Q: The target is a secretion system C-terminal sorting domain-containing protein from Hymenobacter.

Target sequence: MLDRETGGQFVLGQNHPNPYWGETTVPFTLTNGGDVRLDLFDLAGRKVAGINRKGMRAGEHTIALNLSGLGLAAGQYVYQLQVTNSYGVYRQSKTMTAG

Starting antibody Fv, heavy (HC) and light (LC) chains each numbered sequentially: VH: QVQLVQSGAEVKKPGSSVKVSCKASGYILRSYRLHWVRQAPGQGLEWMGVIFLKLFLIDYNQRFKGRVTITADESTSTAYMELSSLRSEDTAVYYCARLAKDSLNFDYWGQGTLVTVSS VL: DIVMTQTPLSLSVTPGQPASISCRSSRSLLGSDGESALHWYLQKPGQSPQLLIYKASNRDIGVPDRFSGSGSGTDFTLKISRVEAEDVGVYYCSQGLQIRPTFGQGTKLEIK

This is the structural model for those sequences.
Amino acid sequence: MLDRETGGQFVLGQNHPNPYWGETTVPFTLTNGGDVRLDLFDLAGRKVAGINRKGMRAGEHTIALNLSGLGLAAGQYVYQLQVTNSYGVYRQSKTMTAG
Amino acid sequence: QVQLVQSGAEVKKPGSSVKVSCKASGYILRSYRLHWVRQAPGQGLEWMGVIFLKLFLIDYNQRFKGRVTITADESTSTAYMELSSLRSEDTAVYYCARLAKDSLNFDYWGQGTLVTVSS
Amino acid sequence: DIVMTQTPLSLSVTPGQPASISCRSSRSLLGSDGESALHWYLQKPGQSPQLLIYKASNRDIGVPDRFSGSGSGTDFTLKISRVEAEDVGVYYCSQGLQIRPTFGQGTKLEIK
Repeated sequence: MLDRETGGQFVLGQNHPNPYWGETTVPFTLTNGGDVRLDLFDLAGRKVAGINRKGMRAGEHTIALNLSGLGLAAGQYVYQLQVTNSYGVYRQSKTMTAG
Repeated sequence: QVQLVQSGAEVKKPGSSVKVSCKASGYILRSYRLHWVRQAPGQGLEWMGVIFLKLFLIDYNQRFKGRVTITADESTSTAYMELSSLRSEDTAVYYCARLAKDSLNFDYWGQGTLVTVSS
Repeated sequence: DIVMTQTPLSLSVTPGQPASISCRSSRSLLGSDGESALHWYLQKPGQSPQLLIYKASNRDIGVPDRFSGSGSGTDFTLKISRVEAEDVGVYYCSQGLQIRPTFGQGTKLEIK
């Protein structure tokens, strides 16, 4: 059911490297152009960071994360991609693990 | 009072599927991680997957190779775990369990659902 | 995955005598909060698991004080000061440091 929350509007990839060492890259593919938000949550579900990208075209994209630059301790986090376009708002999350 | 009530025992043939329900009461289902864990006869506990509706997160143990599907219906406060392509080694008691928010331990467990796969 | 190793796997105890169960993790369970994400569960015969001890040493509500947990990092111990008949079952340690939990093999406690 949560897989259906993307509405066919994007594919969220697994971050690489995973395990990560301070930096990692989140890949994703947009079916249609739109606005993108990548949020990080701790394992208790508290939001600890977010990155916005507006006006992205359809196709393949990446967002680079520098966790030390975000002031975050090494650890396991949940990353969530939110895509907003003319069809609606869609979300999916995955986990990343510190090396 | 928090309670997790699971569906009843099932006897299944190899190759079929089973869908186990877990009805949550006394809390808001979306606010907590809910895990599925199974226990084969005489064996220990094996993690199957997790759903955390608040974060739009579902994750699975890769050992099951896509045979597990975890879903939830918030209107009935019920989570589901479906295991497909059943094998005799899938005979087990299946549990749902809630994860406490801050201490991150399992604070409530369902009563368990025995699934027997016989040839 | 974080591997959890329990010893012993089986324990036979005369009522009134103490019992001790060891749990070792393949990596440190120390969290950023300074506490170890190690939890103990008891599965009584015919029942689902139930929480005994969370974060190494904290007893859950209603757990008798004859149960105590200790340890930090990778080495943890559950002690029962005087075993009673109601304590029979299988004891599991588990790590909660990662979203995927892992469990020890279990320690079966029986009364002699």

A: All structures and changes in binding described here are predicted, not measured.

Q: The first round pairs HC I58R with LC R100H. HC I58 packs against target L2, while LC R100 has no stable contact. Does the pair make the antibody less effective at binding?

A: No, it is predicted to be more effective, and becomes the parent. HC R58 grazes target E5, and LC H100 makes no lasting contact. A positive charge near that glutamate may help, but neither substitution is tested alone.

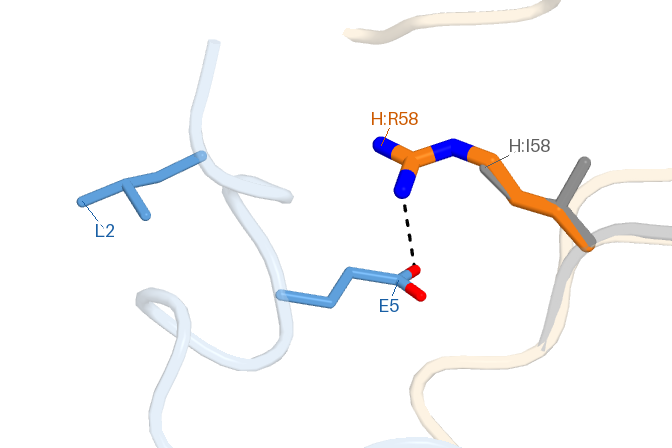
HC I58R beside target L2 and E5, with the old side chain gray, the new one orange and target residues blue. Each close-up shows one of several predicted models, with close polar atoms joined by dashes; only those that persist from model to model count as bonds in the text.

Q: Next come HC I28T, R33A and F56Y with LC A37L. HC F56 lies against target R91 and hydrogen-bonds backbone to backbone with target S93. HC R33 brushes target L43; the others lack steady contacts. Better, worse or the same?

A: Better in the prediction, so all four carry forward. HC Y56 keeps those contacts and adds a hydrogen bond to target R91, while the other three new residues make no steady contact. HC F52 gains packing on target A44, and HC L104 and LC I99 on target L43, though LC I99 leaves target T95. Any of this could contribute.

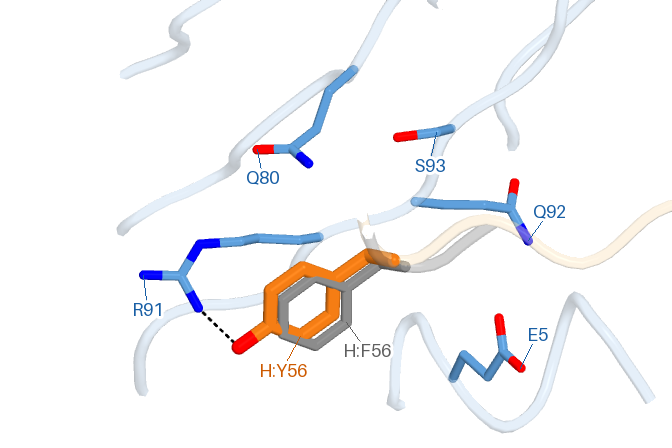
HC F56Y with target Q80, R91 and S93.

Q: What is the verdict on HC Y56D, replacing the ring against target R91?

A: Unfavorable: weaker predicted binding, so the parent stays. The aspartate still packs on target R91, forms a salt bridge with it, hydrogen-bonds to target Q80 and keeps the backbone bond. Apparently these polar links cannot replace a broad aromatic face against arginine.

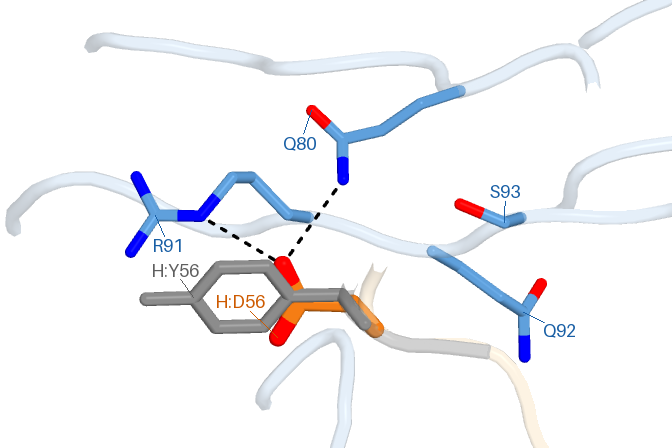
HC Y56D with target Q80, R91 and S93.

Q: In the current parent, HC R58 forms a salt bridge with target E5. Would HC R58K give a stronger or weaker binder?

A: Neither; predicted binding is comparable, and arginine stays. Lysine only skims target E5, suggesting that nearby positive charge suffices or that the bridge adds little.

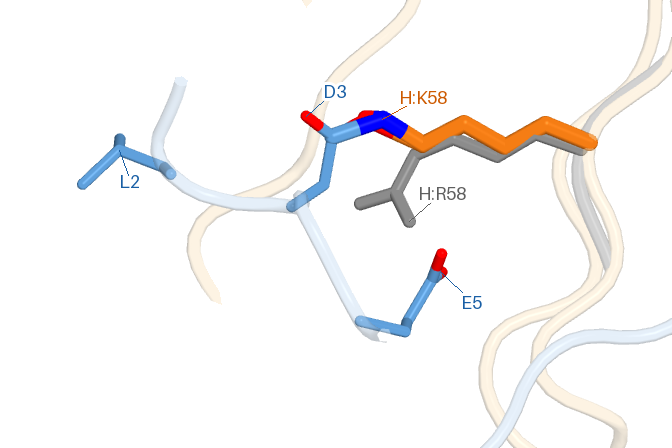
HC R58K near target L2, D3 and E5.

Q: HC F52 rests on target A44 and G45, and HC L104 on target L43. Is HC F52L with L104I bad news?

A: Yes, predicted binding is far weaker, and both are dropped. HC I104 still packs on target L43, but HC L52 loses steady contact. Leucine may lack the reach to cover this small-residue loop, though the isoleucine could also cost something.

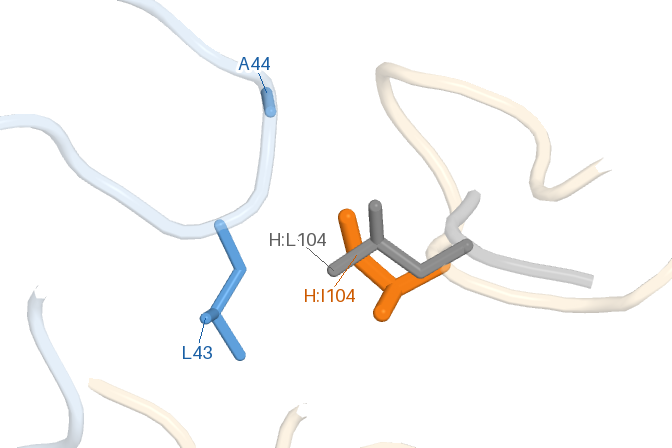
HC L104I with target L43 and A44.

Q: Now HC L57R and D59N with LC S32V and L97F. HC L57 packs against target V78, S93, K94 and T95. HC D59 grazes target T95, LC L97 grazes target L43 and Q76, and LC S32 has no steady partner. Gain, loss or no change?

A: A large predicted loss, with no reliable bound arrangement, so none is kept. Putting a charge in leucine's packed site is one plausible cause among four substitutions.

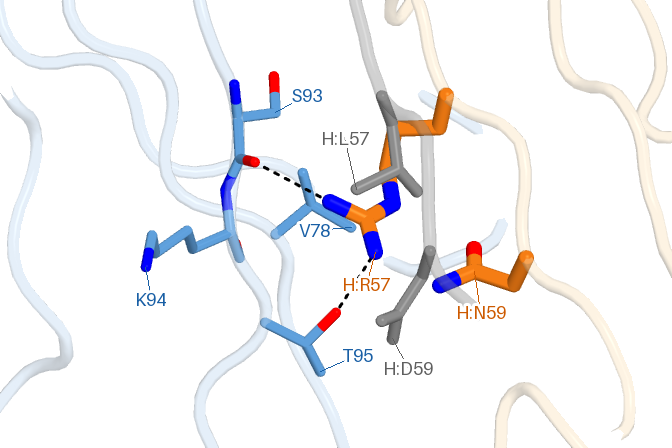
HC L57R and D59N with target V78, S93, K94 and T95.

Q: Do HC F52S, Y56N, R58K and D59G make binding less effective? The old residues meet target A44 and G45, R91 and S93, E5, and marginally T95, respectively.

A: Yes, far less in the prediction, and the parent stands. The antibody cannot be placed with confidence. Since HC R58K is tolerated alone, losing two aromatic rings is a likelier cause, perhaps compounded by glycine's flexibility.

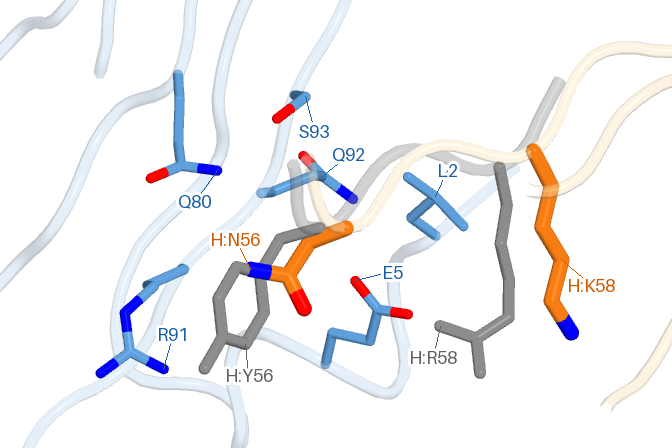
HC Y56N and R58K with target E5, R91 and S93.

Q: LC P101 makes no stable target contact. Is LC P101A better, worse or the same?

A: Better by prediction, and it becomes the parent. Alanine makes no stable contact either, so contacts do not explain the gain. Removing proline's constraint might let the third light-chain loop settle more favorably.

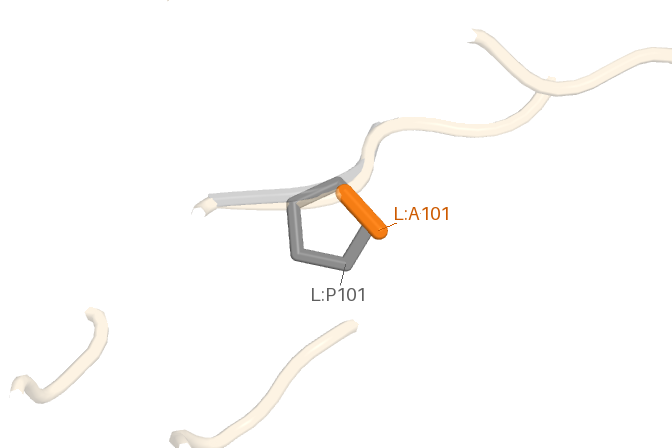
LC P101A, with no target residue close enough to draw.

Q: What is the verdict on HC F52G and Y56F with LC L97M and I99P? HC F52 covers target A44 and G45, and HC Y56 engages target R91 and S93. LC L97 brushes target L43 and Q76, while LC I99 packs on the former and bonds through its backbone to the latter.

A: Very unfavorable: predicted binding is much weaker, no convincing complex emerges, and the set is discarded. Glycine removes a packing surface and proline cannot donate a backbone hydrogen bond; either might be responsible.

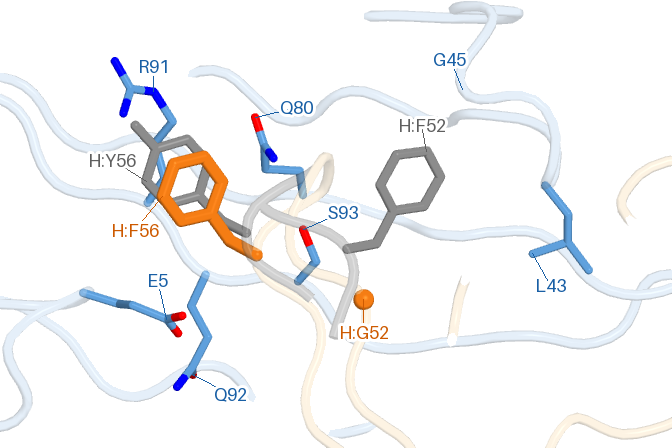
HC Y56F and F52G with target L43, G45, R91 and S93.

Q: Consider HC K54L, Y56F and D102P with LC L97F. HC K54 hydrogen-bonds to target G45's backbone, HC Y56 to target R91, and HC D102 salt-bridges target R46. LC L97 skims target L43 and Q76. Stronger or weaker?

A: Neither; the prediction is comparable, and the parent remains. Those three polar links vanish, but HC F56 keeps its packing and backbone bond. HC L54 grazes target Q80, HC P102 target A44, and LC F97 target L43, G75 and Q76. HC K101 newly packs on target A44. The lost links seem dispensable, unless the new contacts compensate.

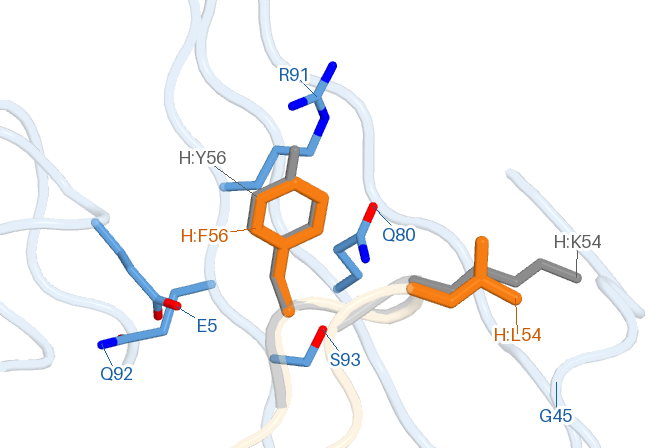
HC Y56F and K54L with target G45, Q80, R91 and S93.

Q: HC L55 nestles against target F41, G45 and V78, its backbone bonding to target Q80 and S93. LC I99 holds target L43 and Q76. Is HC L55H with LC I99R bad news?

A: Yes, predicted binding falls sharply, with no trustworthy placement, so both are rejected. Each puts a polar side chain against hydrophobic surface, which probably suits neither site.

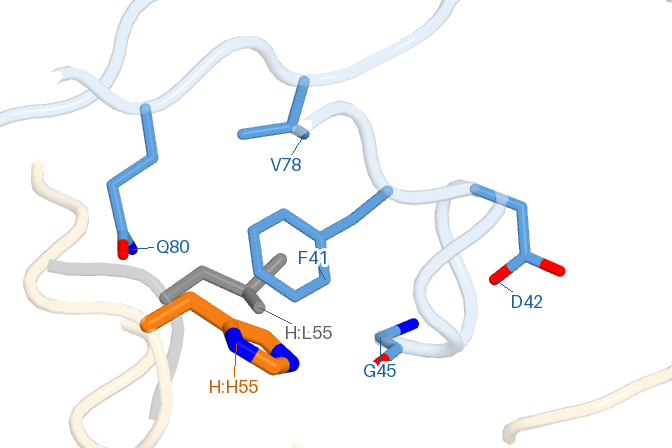
HC L55H, laid onto the earlier design's pose, with target F41, G45 and V78.

Q: HC N105 has no lasting target contact. Gain, loss or no change from HC N105S?

A: No real predicted change, so asparagine stays. Serine also makes no lasting contact, consistent with a position contributing little directly.

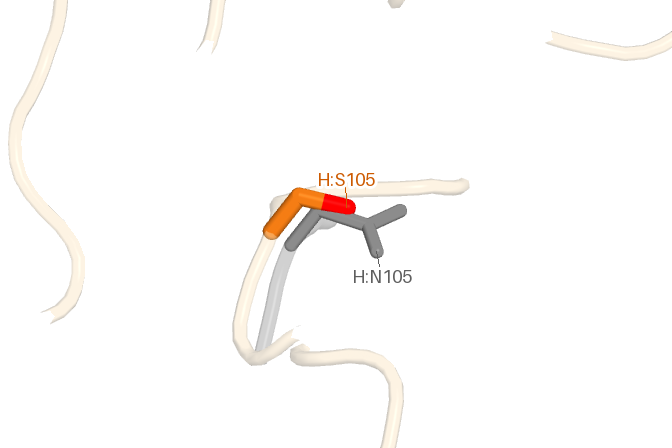
HC N105S, with no target residue near enough to show.

Q: Do HC F52K, L57E and L104N with LC L97T make binding less effective? HC F52 and L104 cover the target's L43–G45 loop, HC L57 lies on target V78 and S93–T95, and LC L97 grazes target L43 and Q76.

A: Yes, predicted binding is far poorer, and the parent is retained. The bound arrangement becomes uncertain, probably because several hydrophobic contacts turn polar or charged together.

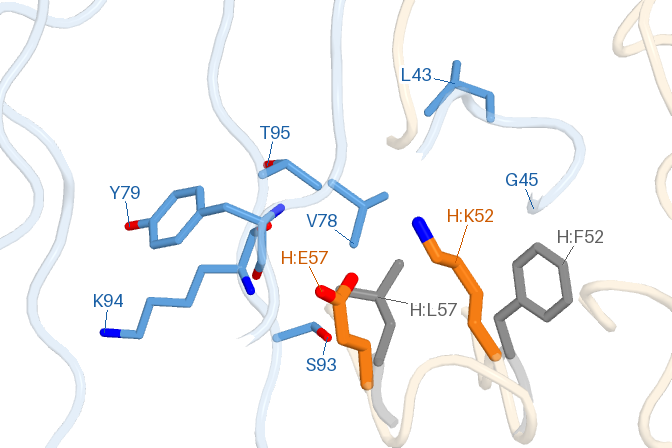
HC L57E and F52K, laid onto the earlier design's pose, with target G45, V78 and S93–T95.

Q: Is HC F52L with D102E better, worse or the same? The phenylalanine packs on target A44 and G45; the aspartate pairs with target R46.

A: Far worse by prediction, and neither is kept. HC E102 preserves the salt bridge, but HC L52 has no steady contact, and HC K54 and L55 both lose target G45. Two poor variants now share HC F52L, suggesting the ring helps seat its loop.

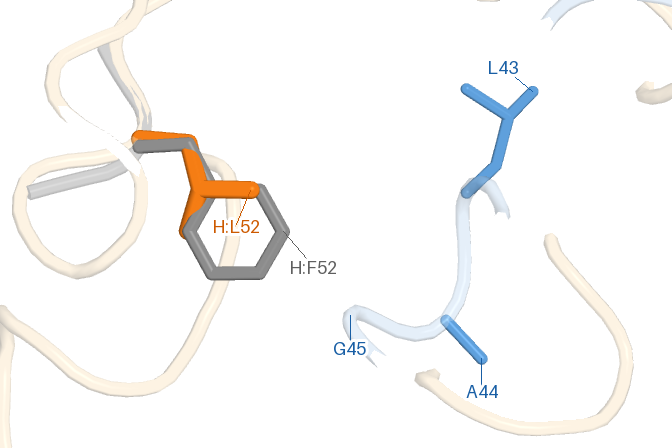
HC F52L with target L43, A44 and G45.

Q: What is the verdict on HC R58H with LC G96L? The arginine salt-bridges target E5, and the glycine just brushes target L43.

A: Unfavorable: much weaker predicted binding, so the parent holds. HC H58 hydrogen-bonds to target E5, and LC L96 still only brushes target L43. Lost charge or a loop strained by replacing glycine could explain it; the contacts cannot decide.

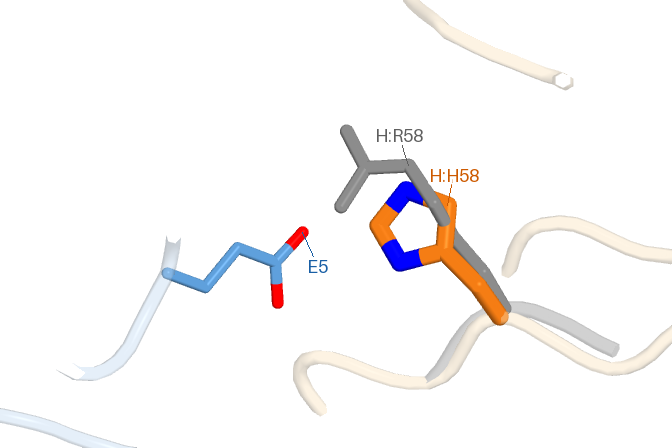
HC R58H with target E5.

Q: HC L104 packs on target L43, and LC S32 has no steady contact. Would HC L104W with LC S32W bind more strongly or weakly?

A: Much more weakly in the prediction, so both are dropped. HC W104 still meets target L43, but LC I99 loses that contact, and LC W32 finds no steady partner. The added bulk may crowd the site.

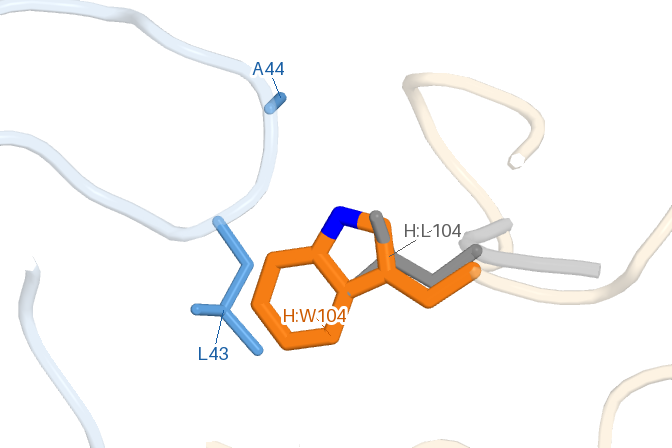
HC L104W with target L43 and A44.

Q: Is HC L57G bad news, given the leucine's contacts with target V78 and S93–T95?

A: Yes, predicted binding drops steeply, with no dependable complex, and leucine stays. This lone substitution shows the position matters, probably through both packing and backbone restraint.

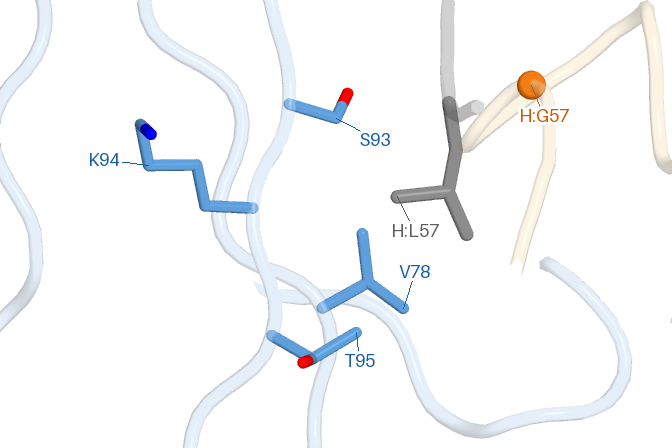
HC L57G with target V78, S93, K94 and T95.

Q: Which design comes out best?

A: The parent from round eight, predicted to bind far better than the start, with a confidently modelled interface. It carries HC I28T, R33A, F56Y and I58R, and LC A37L, R100H and P101A.

Final sequence: VH: QVQLVQSGAEVKKPGSSVKVSCKASGYTLRSYALHWVRQAPGQGLEWMGVIFLKLYLRDYNQRFKGRVTITADESTSTAYMELSSLRSEDTAVYYCARLAKDSLNFDYWGQGTLVTVSS VL: DIVMTQTPLSLSVTPGQPASISCRSSRSLLGSDGESLLHWYLQKPGQSPQLLIYKASNRDIGVPDRFSGSGSGTDFTLKISRVEAEDVGVYYCSQGLQIHATFGQGTKLEIK

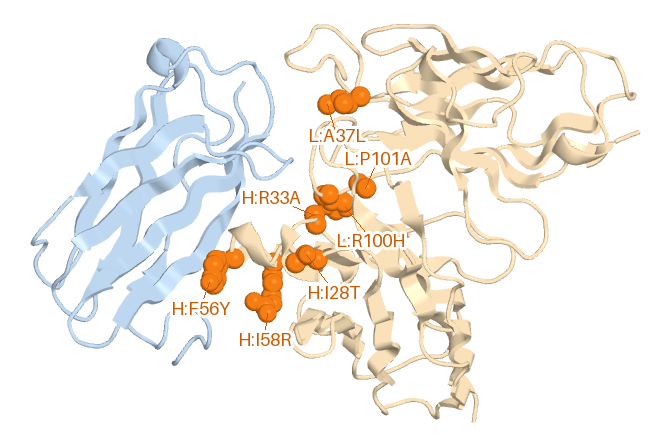
The final complex, target pale blue and antibody pale orange, with side chains that differ from the start as orange spheres.

Q: What does this target want from a binder?

A: The predictions favor hydrophobic packing and backbone hydrogen bonds, centered on the second heavy-chain loop. That means phenylalanine at HC 52 over target A44 and G45, leucines at HC 55 and 57 around target V78, and an aromatic ring at HC 56 against target R91, with its backbone paired to target S93. HC L104 and LC I99 supply moderate-sized hydrophobic side chains for target L43. Arginine or lysine suits HC 58 near target E5, and alanine is favored over proline at LC 101.

The polar links from HC K54, D102 and the Y56 hydroxyl appear more negotiable. The predictions argue against shrinking or charging the main packing residues, or adding bulk around target L43, though only HC Y56D and L57G isolate such losses.